Scientist: The target is ferredoxin:thioredoxin reductase from the Asgard group: MKEKTAEDVSKYVKQVADKRGWILHPNDDGTLDMLVDGLKDYYNRVGYFNCPCRDSYEDMKFDRDIMCPCDYAQPDIDEFGRCYCALFLDPDFDFKVEIEMIPERRPEEKW

The starting binder is a nanobody, numbered sequentially along its chain: EVQLVESGGGVVQPGGSLRLSCVASRITELPLIMAWYRQTPGNQRDWLATILKRGLPAYADSVKGRFTVSRDNAKNTVYLQMNSLRPEDTALYYCRDSGNFYWGQGTLVTVSS

Structure prediction before any mutation:
Amino acid sequence: MKEKTAEDVSKYVKQVADKRGWILHPNDDGTLDMLVDGLKDYYNRVGYFNCPCRDSYEDMKFDRDIMCPCDYAQPDIDEFGRCYCALFLDPDFDFKVEIEMIPERRPEEKW
Amino acid sequence: EVQLVESGGGVVQPGGSLRLSCVASRITELPLIMAWYRQTPGNQRDWLATILKRGLPAYADSVKGRFTVSRDNAKNTVYLQMNSLRPEDTALYYCRDSGNFYWGQGTLVTVSS
């Protein structure tokens, strides 16, 4: 398994955001760096980018829907302006408006 | 809606310690990304520490080694343990939900001889 660096993962998430028309968490408190490190740690342990804010089965067969960018990212961004882990935001996200904690969109049978 | 309420602030002598708490209410578990900031009059809020639900914490260089952030998910509480306090640590301390971008009301820490 080829190890990824934090720089490799930072490039990956930037490319995803650019392709999808999203922006990244502003990293005003180290959050982006920590999410990137979480993706890196998962990849180097299990071989895929599991969502850093969700538990992993450590088996791709069961985690396919929560590999970053997860199946729920676009609907969450459309409805709430951000994905579940706040890595990706709507480009028009209004940081002045407090938003409620978003609910888990992943079906319960997959938890 | 979620409310964040900080507590544990007070007056302490230089070299002393305090433990701040941030209780999140109206939710069954703490938000996934929680952070501590502080603010002095006339200045913007300074980031201190961030903790993910599942990850290691991160610290600003100015407090690394002196402050420790931790979380107790059973109590919906995030803590900031502050050791070796200095007069320049005097500030209003806020917790923040960094995933949903909202703030607590703050708790005042005064470090004074």
């Amino acid at each position: 398994m080829k190890e990824k660096t934090a720089e490799d993962v930072s490039k990956y998430v930037k490319q995803v955001a650019d392709k999808r028309g999203w922006i990244l968490h502003p990293n005003d408190d180290g959050t982006l760096d920590m999410l990137v490190d979480g993706l890196k740690d998962y990849y180097n342990r299990v071989g895929y980018f599991n969502c850093p804010c969700r538990d992993s089965y450590e088996d791709m067969k069961f985690d396919r829907d929560i590999m970053c960018p997860c199946d729920y990212a676009q609907p969450d961004i459309d409805e709430f302006g951000r994905c579940y882990c706040a890595l990706f935001l709507d480009p028009d996200f209004d940081f002045k408006v407090e938003i409620e904690m978003i609910p888990e969109r992943r079906p319960e049978e997959k938890w | 809606e979620v409310q964040l309420v900080e507590s544990g602030g007070g007056v302490v002598q230089p070299g002393g310690s305090l433990r701040l708490s941030c209780v999140a209410s109206r939710i069954t578990e703490l938000p996934l990304i929680m952070a501590w900031y502080r603010q002095t009059p006339g200045n913007q809020r300074d980031w201190l520490a961030t903790i993910l639900k599942r990850g290691l914490p991160a610290y600003a260089d100015s407090v690394k080694g002196r402050f420790t952030v931790s979380r107790d998910n059973a109590k919906n509480t995030v803590y900031l343990q502050m050791n070796s306090l200095r007069p320049e640590d005097t500030a209003l301390y806020y917790c923040r939900d960094s995933g949903n971008f909202y703030w607590g009301q703050g708790t005042l820490v005064t470090v004074s001889s």

Where do they meet?

Colleague: The site spans a target helix bearing T31 and M34, and loops around D29, C53, R82 and I99. All three binder CDR loops reach it, as do framework residues Y37 and W47. Structures and binding changes here are computed predictions, not laboratory measurements.

Scientist: Binder R54 bonds to target Y42 and D55, N100 to target R82, and F101 lies against target L89, F93 and F95. Should R54G/N100S/F101D go into affinity maturation?

Colleague: No, it is predicted to undermine binding severely. No reliable pose emerges, so new contacts are unknown. Losing a salt bridge while putting a charge beside hydrophobic residues may be too costly.

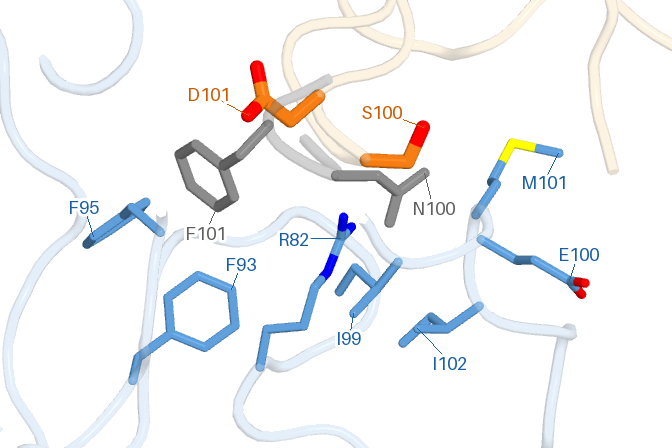
F101D/N100S near target R82, F93, F95 and I99, with old side chains gray, new ones orange and target residues blue. In every panel, a dashed line is a polar contact in that particular model; the description keeps to bonds found in a majority of the models.

Scientist: Will the target be bound less tightly after R54K/N100M, which replaces those same partners of target D55 and R82?

Colleague: Yes, less tightly in the prediction, and the pose is again uncertain. Lysine keeps the charge with different geometry, and methionine lacks asparagine's hydrogen-bonding amide; either could matter.

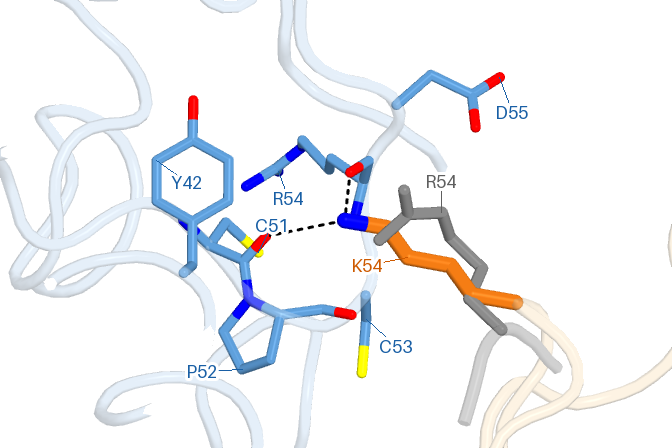
R54K near target Y42, R54 and D55.

Scientist: Binder L52 touches target M34 and L35, G99 and N100 bond to target R82, and F101 meets the hydrophobic patch. What's the likely effect of L52N/G99L/N100S/F101N?

Colleague: A large predicted gain in binding, making this the parent for further steps. N52 keeps target M34 and hydrogen-bonds to the P52 backbone, while L99 rests against target R82 and A86. S100 touches target I99, and N101 only grazes target F95. The new bond and packing may outweigh the lost aromatic contacts, though contacts elsewhere shift too.

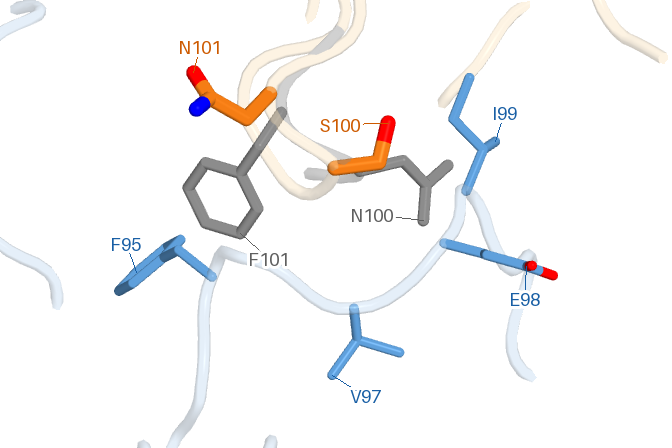
F101N/N100S near target F95 and I99, with the old binder laid onto the new pose.

Scientist: Binder P57 grazes target M34, and Y102 now has no stable partner. Is P57Y/Y102R enhancing, neutral or detrimental for affinity?

Colleague: Enhancing, as modelled, and it becomes the parent. Y57 still only grazes target M34, while R102 forms a salt bridge with target E98. That pairing may help, but the substitutions aren't tested separately.

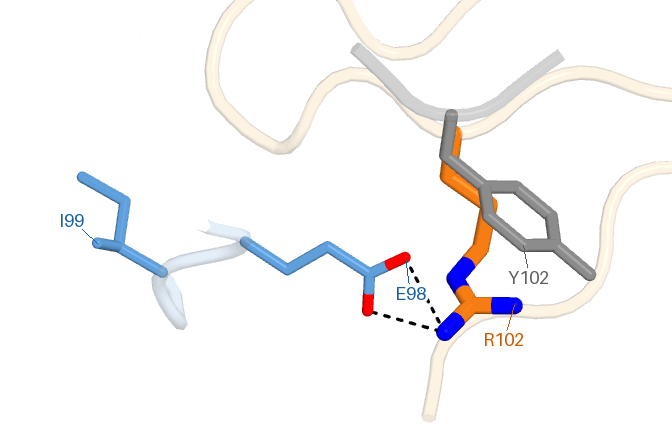
Y102R near target E98 and I99.

Scientist: Binder L99 contacts target R82 and A86, while S100 and N101 touch the target lightly. Is L99G/S100N/N101F expected to keep, gain or lose binding?

Colleague: It is expected to lose binding. G99 and N100 regain their bonds to target R82, and F101 meets target H25, F93 and F95. The parent's trio is nevertheless preferred as a group, perhaps because leucine fills space and makes the loop less flexible than glycine does.

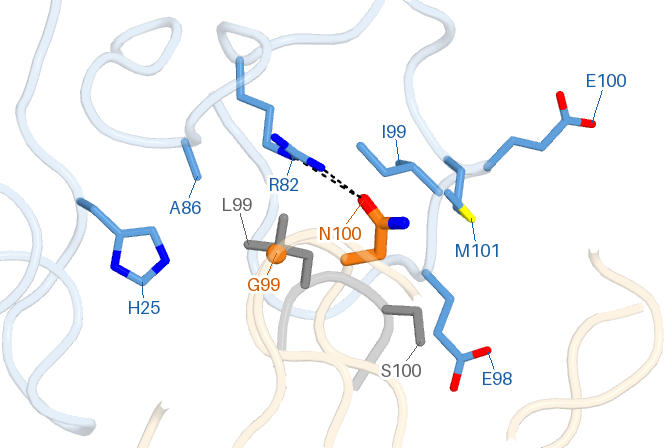
S100N/L99G near target R82, A86 and I99.

Scientist: Binder E29 touches target M101, and binder R54 lies along target C53 and R54, bonding to the latter's backbone. Does E29Y/R54N strengthen the hold?

Colleague: No, predicted binding stays roughly level, so the parent stands. Y29 still meets target M101, and N54 keeps target C53 and the backbone bond, suggesting neither binder charge is essential.

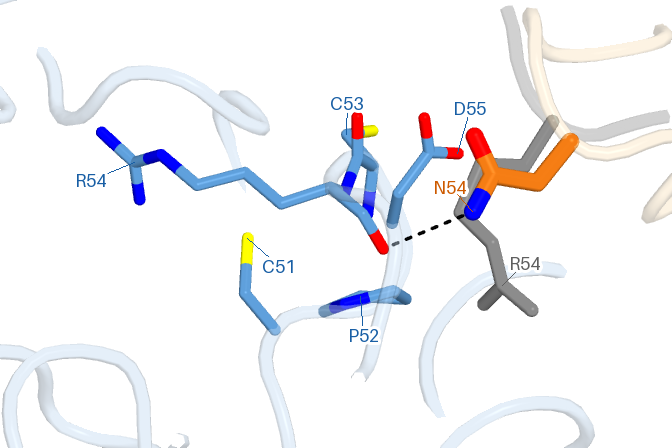
R54N near target C53, R54 and D55.

Scientist: Should E29Y/R54N/Y57T go forward? It also replaces binder Y57, which skims target M34.

Colleague: It's optional, as predicted binding seems unaffected, and the parent stays. Y29 and N54 still touch target M101 and C53 respectively, though the backbone bond is gone. T57 skims target M34 too, so the ring apparently adds little here.

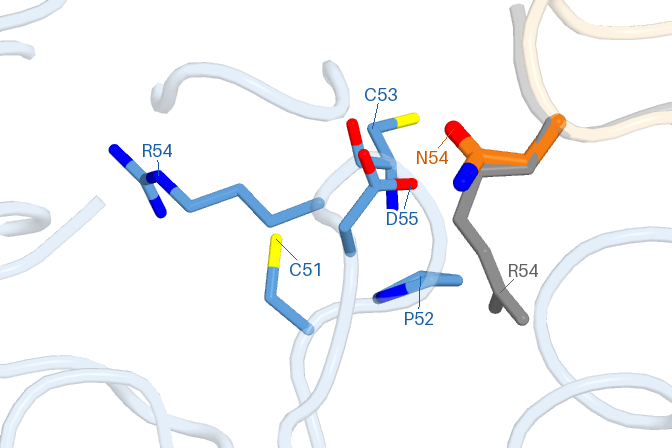
R54N beside target P52, C53 and R54.

Scientist: Binder L56 nestles against target M34, G38 and P52, S100 brushes target E98 and I99, and R102 pairs with that E98. Does L56Q/S100T/R102A loosen binding?

Colleague: Yes, greatly, by prediction. Q56 retains only target G38, T100 remains peripheral and A102 has no lasting contact. Binder N52 also loses its backbone bond. Poorer hydrophobic packing is a plausible cause, possibly alongside the missing salt bridge.

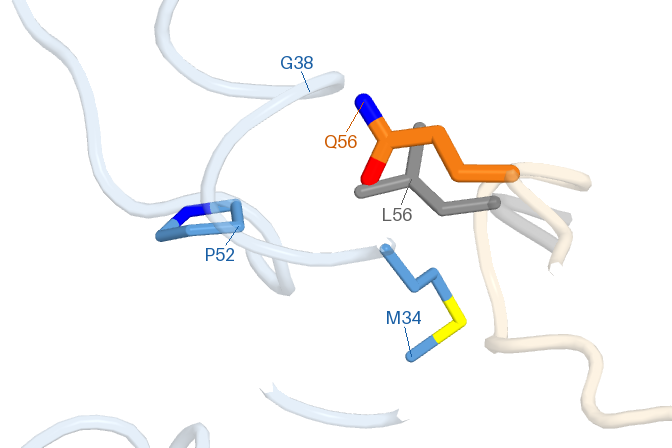
L56Q near target M34, G38 and P52.

Scientist: Binder T50 and S98 hydrogen-bond to target D29, K53 bonds to target Y84, and I51 grazes target M34. What is T50Q/I51L/K53G/S98K likely to do?

Colleague: A large loss of binding is predicted, with no dependable pose. Longer side chains may not fit where the small hydroxyl residues meet target D29, but no single substitution can be blamed.

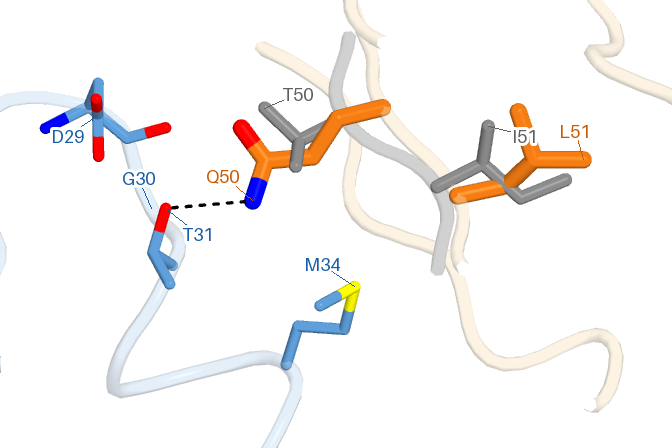
T50Q/I51L near target D29 and M34.

Scientist: Binder T50, L56 and, marginally, Y57 touch target M34, while L99 meets target R82 and A86. How would you classify T50Y/L56S/Y57N/L99S?

Colleague: Strongly detrimental to predicted affinity. The binder can't be placed with confidence, so I can only infer that tyrosine crowds the area around target D29, or that the serines give up useful leucine packing.

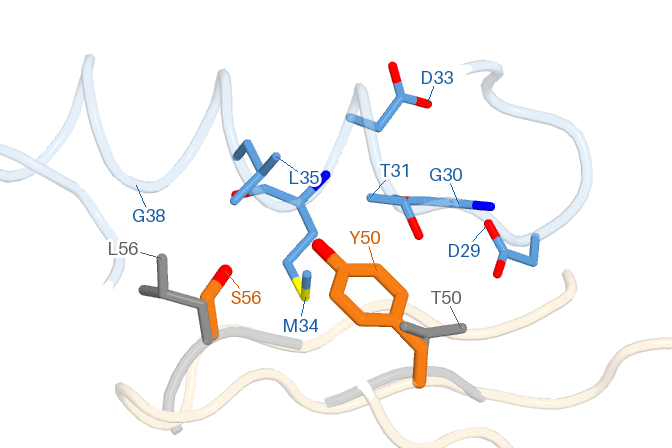
T50Y/L56S near target D29, M34 and G38, with the variant laid onto the parent's pose.

Scientist: Binder L30 grazes target M101, A58 touches target G30, and K53 and S98 bond to target Y84 and D29 respectively. Would L30F/K53P/A58S/S98Y keep, gain or lose binding?

Colleague: It is expected to lose a great deal. F30 stays marginal, S58 adds target M34, and P53 has no steady partner. Y98 lies against target H25, D29 and F95 without the hydrogen bond. Added packing apparently can't replace the lost bonds, and proline may also strain CDR2.

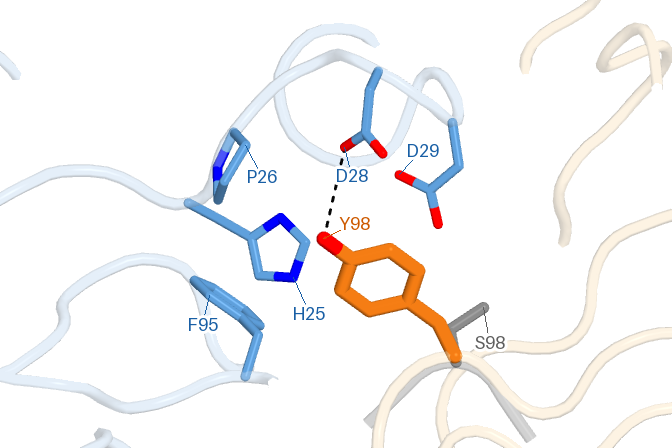
S98Y near target H25, D29 and F95.

Scientist: With binder Y57 skimming target M34 and L99 against target R82 and A86, does Y57R/L99A strengthen the grip?

Colleague: No, computed binding gets weaker. R57 remains marginal, and A99 only brushes target R82 and I99. Since position 57 tolerates threonine, the shortened side chain at 99 is the likelier cause, though the added charge could contribute.

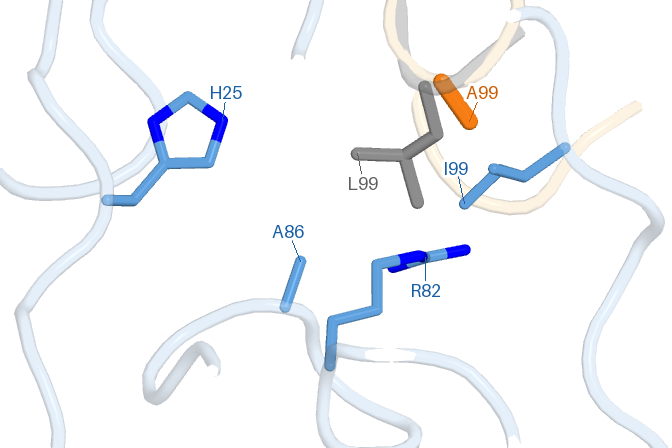
L99A near target R82, A86 and I99.

Scientist: Binder N52 bonds to the target P52 backbone, beside L56's contacts with target M34, G38 and P52. Does N52A/L56M belong in affinity maturation?

Colleague: No, it seems to undermine predicted binding. M56 keeps leucine's partners, while A52 touches target M34 but can't make the bond. Binder K53 also loses its bond to target Y84, suggesting that asparagine helps position the loop.

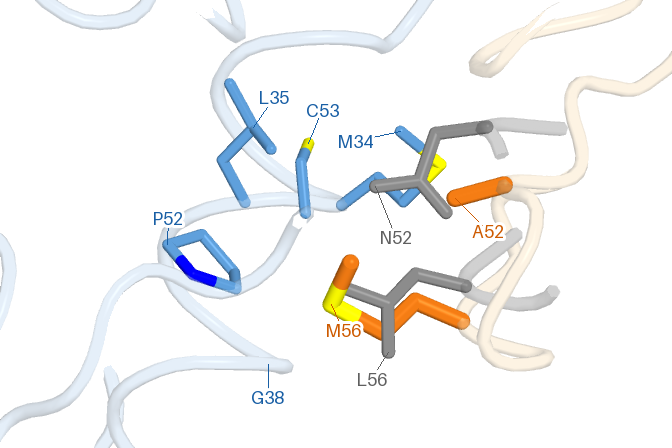
L56M/N52A near target M34, G38 and P52.

Scientist: Binder L32 rests on target C53 and C85, and N101 grazes target F95. Is the target held less tightly after L32N/N101R?

Colleague: No, about equally tightly in the prediction, and the parent is retained. N32 makes only glancing contacts, while R101 lies against target F95 and forms a salt bridge with target D28. A loss and a gain may cancel, or both may be minor.

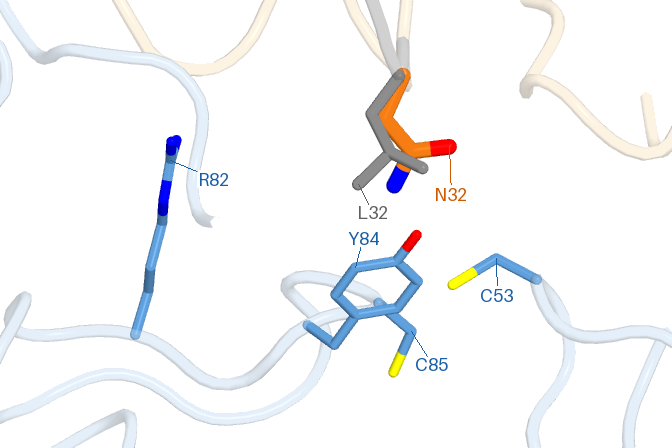
L32N near target C53, Y84 and C85.

Scientist: Binder N52, K53 and R54 bond to target P52, Y84 and R54 respectively, and R102 pairs with target E98. What's the likely effect of N52F/K53S/R54N/R102Y?

Colleague: A large predicted loss in binding. F52 spreads over target T31, M34, L35 and C53, S53 meets target M101, and N54 bonds to the target P52 backbone. Y102 finds no stable partner. The bulky ring at 52 may displace CDR2, though its effect isn't isolated.

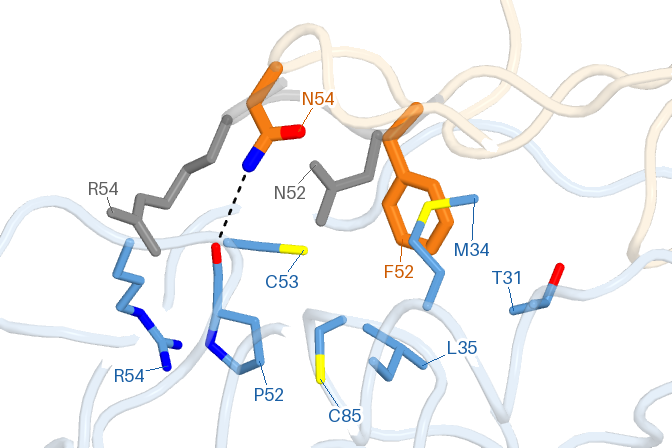
N52F/R54N near target M34, L35, P52 and C53.

Scientist: Binder E29 touches target M101, and L99 covers target R82 and A86. How does E29V/L99Y classify?

Colleague: Neutral for modelled affinity, so it isn't carried forward. V29 loses steady contact, while Y99 meets target R82, M101 and I102 and bonds to the target Y84 backbone. Position 99 seems to accept another large side chain without benefiting from extra bonds.

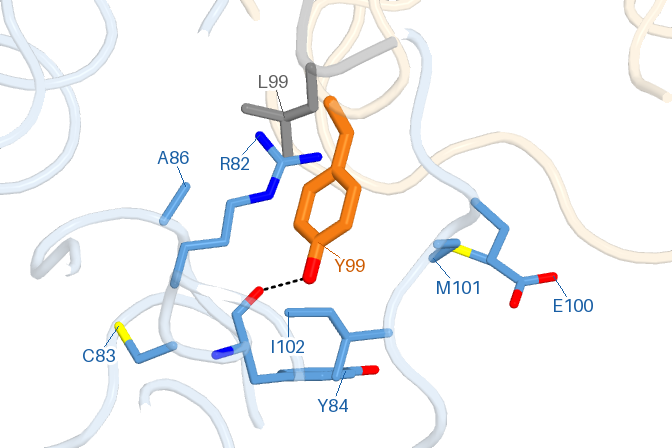
L99Y near target R82, Y84, M101 and I102.

Scientist: Binder R54 contacts target C53 and R54, Y57 skims target M34, and R102 pairs with target E98. Does R54M/Y57F/R102Y strengthen the hold?

Colleague: Yes, predicted binding strengthens, and this becomes the parent. M54 lies along target C53, R54 and D55, F57 stays marginal, and Y102 rests on target I99. Binder I33 and S98 gain contacts with target T31, and binder Y37 with target D29. An uncharged methionine may suit the neighboring target arginine better, but uncharged asparagine brings no gain, so packing or the other substitutions probably matter. The salt bridge is evidently dispensable here.

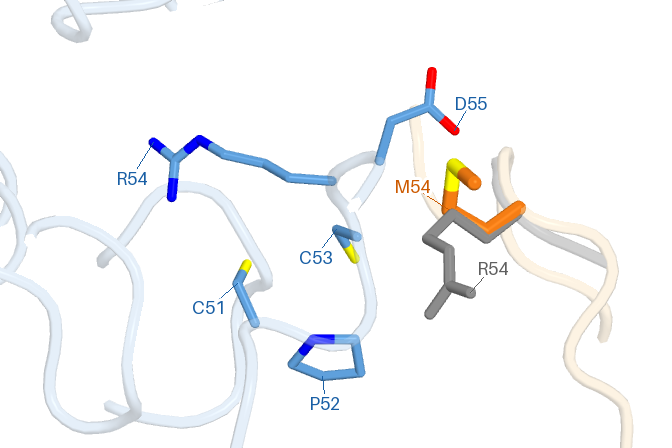
R54M near target C53, R54 and D55.

Scientist: Which design comes out best overall?

Colleague: That one, carrying L52N/R54M/P57F/G99L/N100S/F101N and predicted to bind far better than the start: EVQLVESGGGVVQPGGSLRLSCVASRITELPLIMAWYRQTPGNQRDWLATINKMGLFAYADSVKGRFTVSRDNAKNTVYLQMNSLRPEDTALYYCRDSLSNYWGQGTLVTVSS

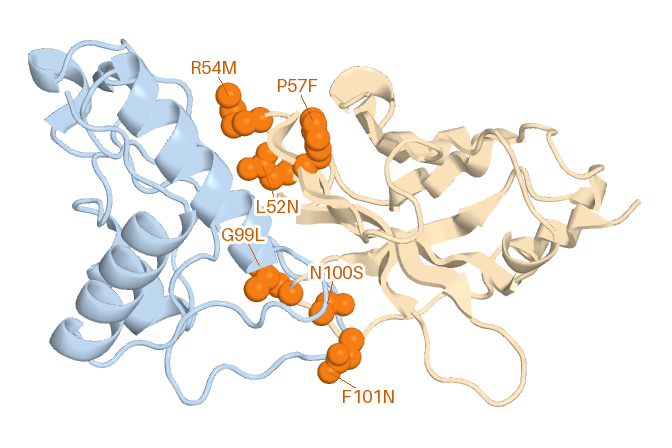
The final complex, with the target pale blue, the binder pale orange and side chains that differ from the start as orange spheres.

Scientist: What does this target want from a binder?

Colleague: The predictions favor small hydroxyl residues at binder positions 50 and 98 to bond with target D29, asparagine at 52 for the target P52 backbone, and lysine at 53 for target Y84. Around those bonds, they favor hydrophobic packing: binder L56 against the target helix, M54 along target C53 to D55, and a large residue at 99 against target R82. Binder positions 29 and 57 look permissive, and 102 can use either arginine toward target E98 or tyrosine against target I99.

They disfavor bulk at binder positions 50, 52 and 98, polar residues at 56, and small ones at 99. Because the substitutions come in groups, each of these preferences remains an inference.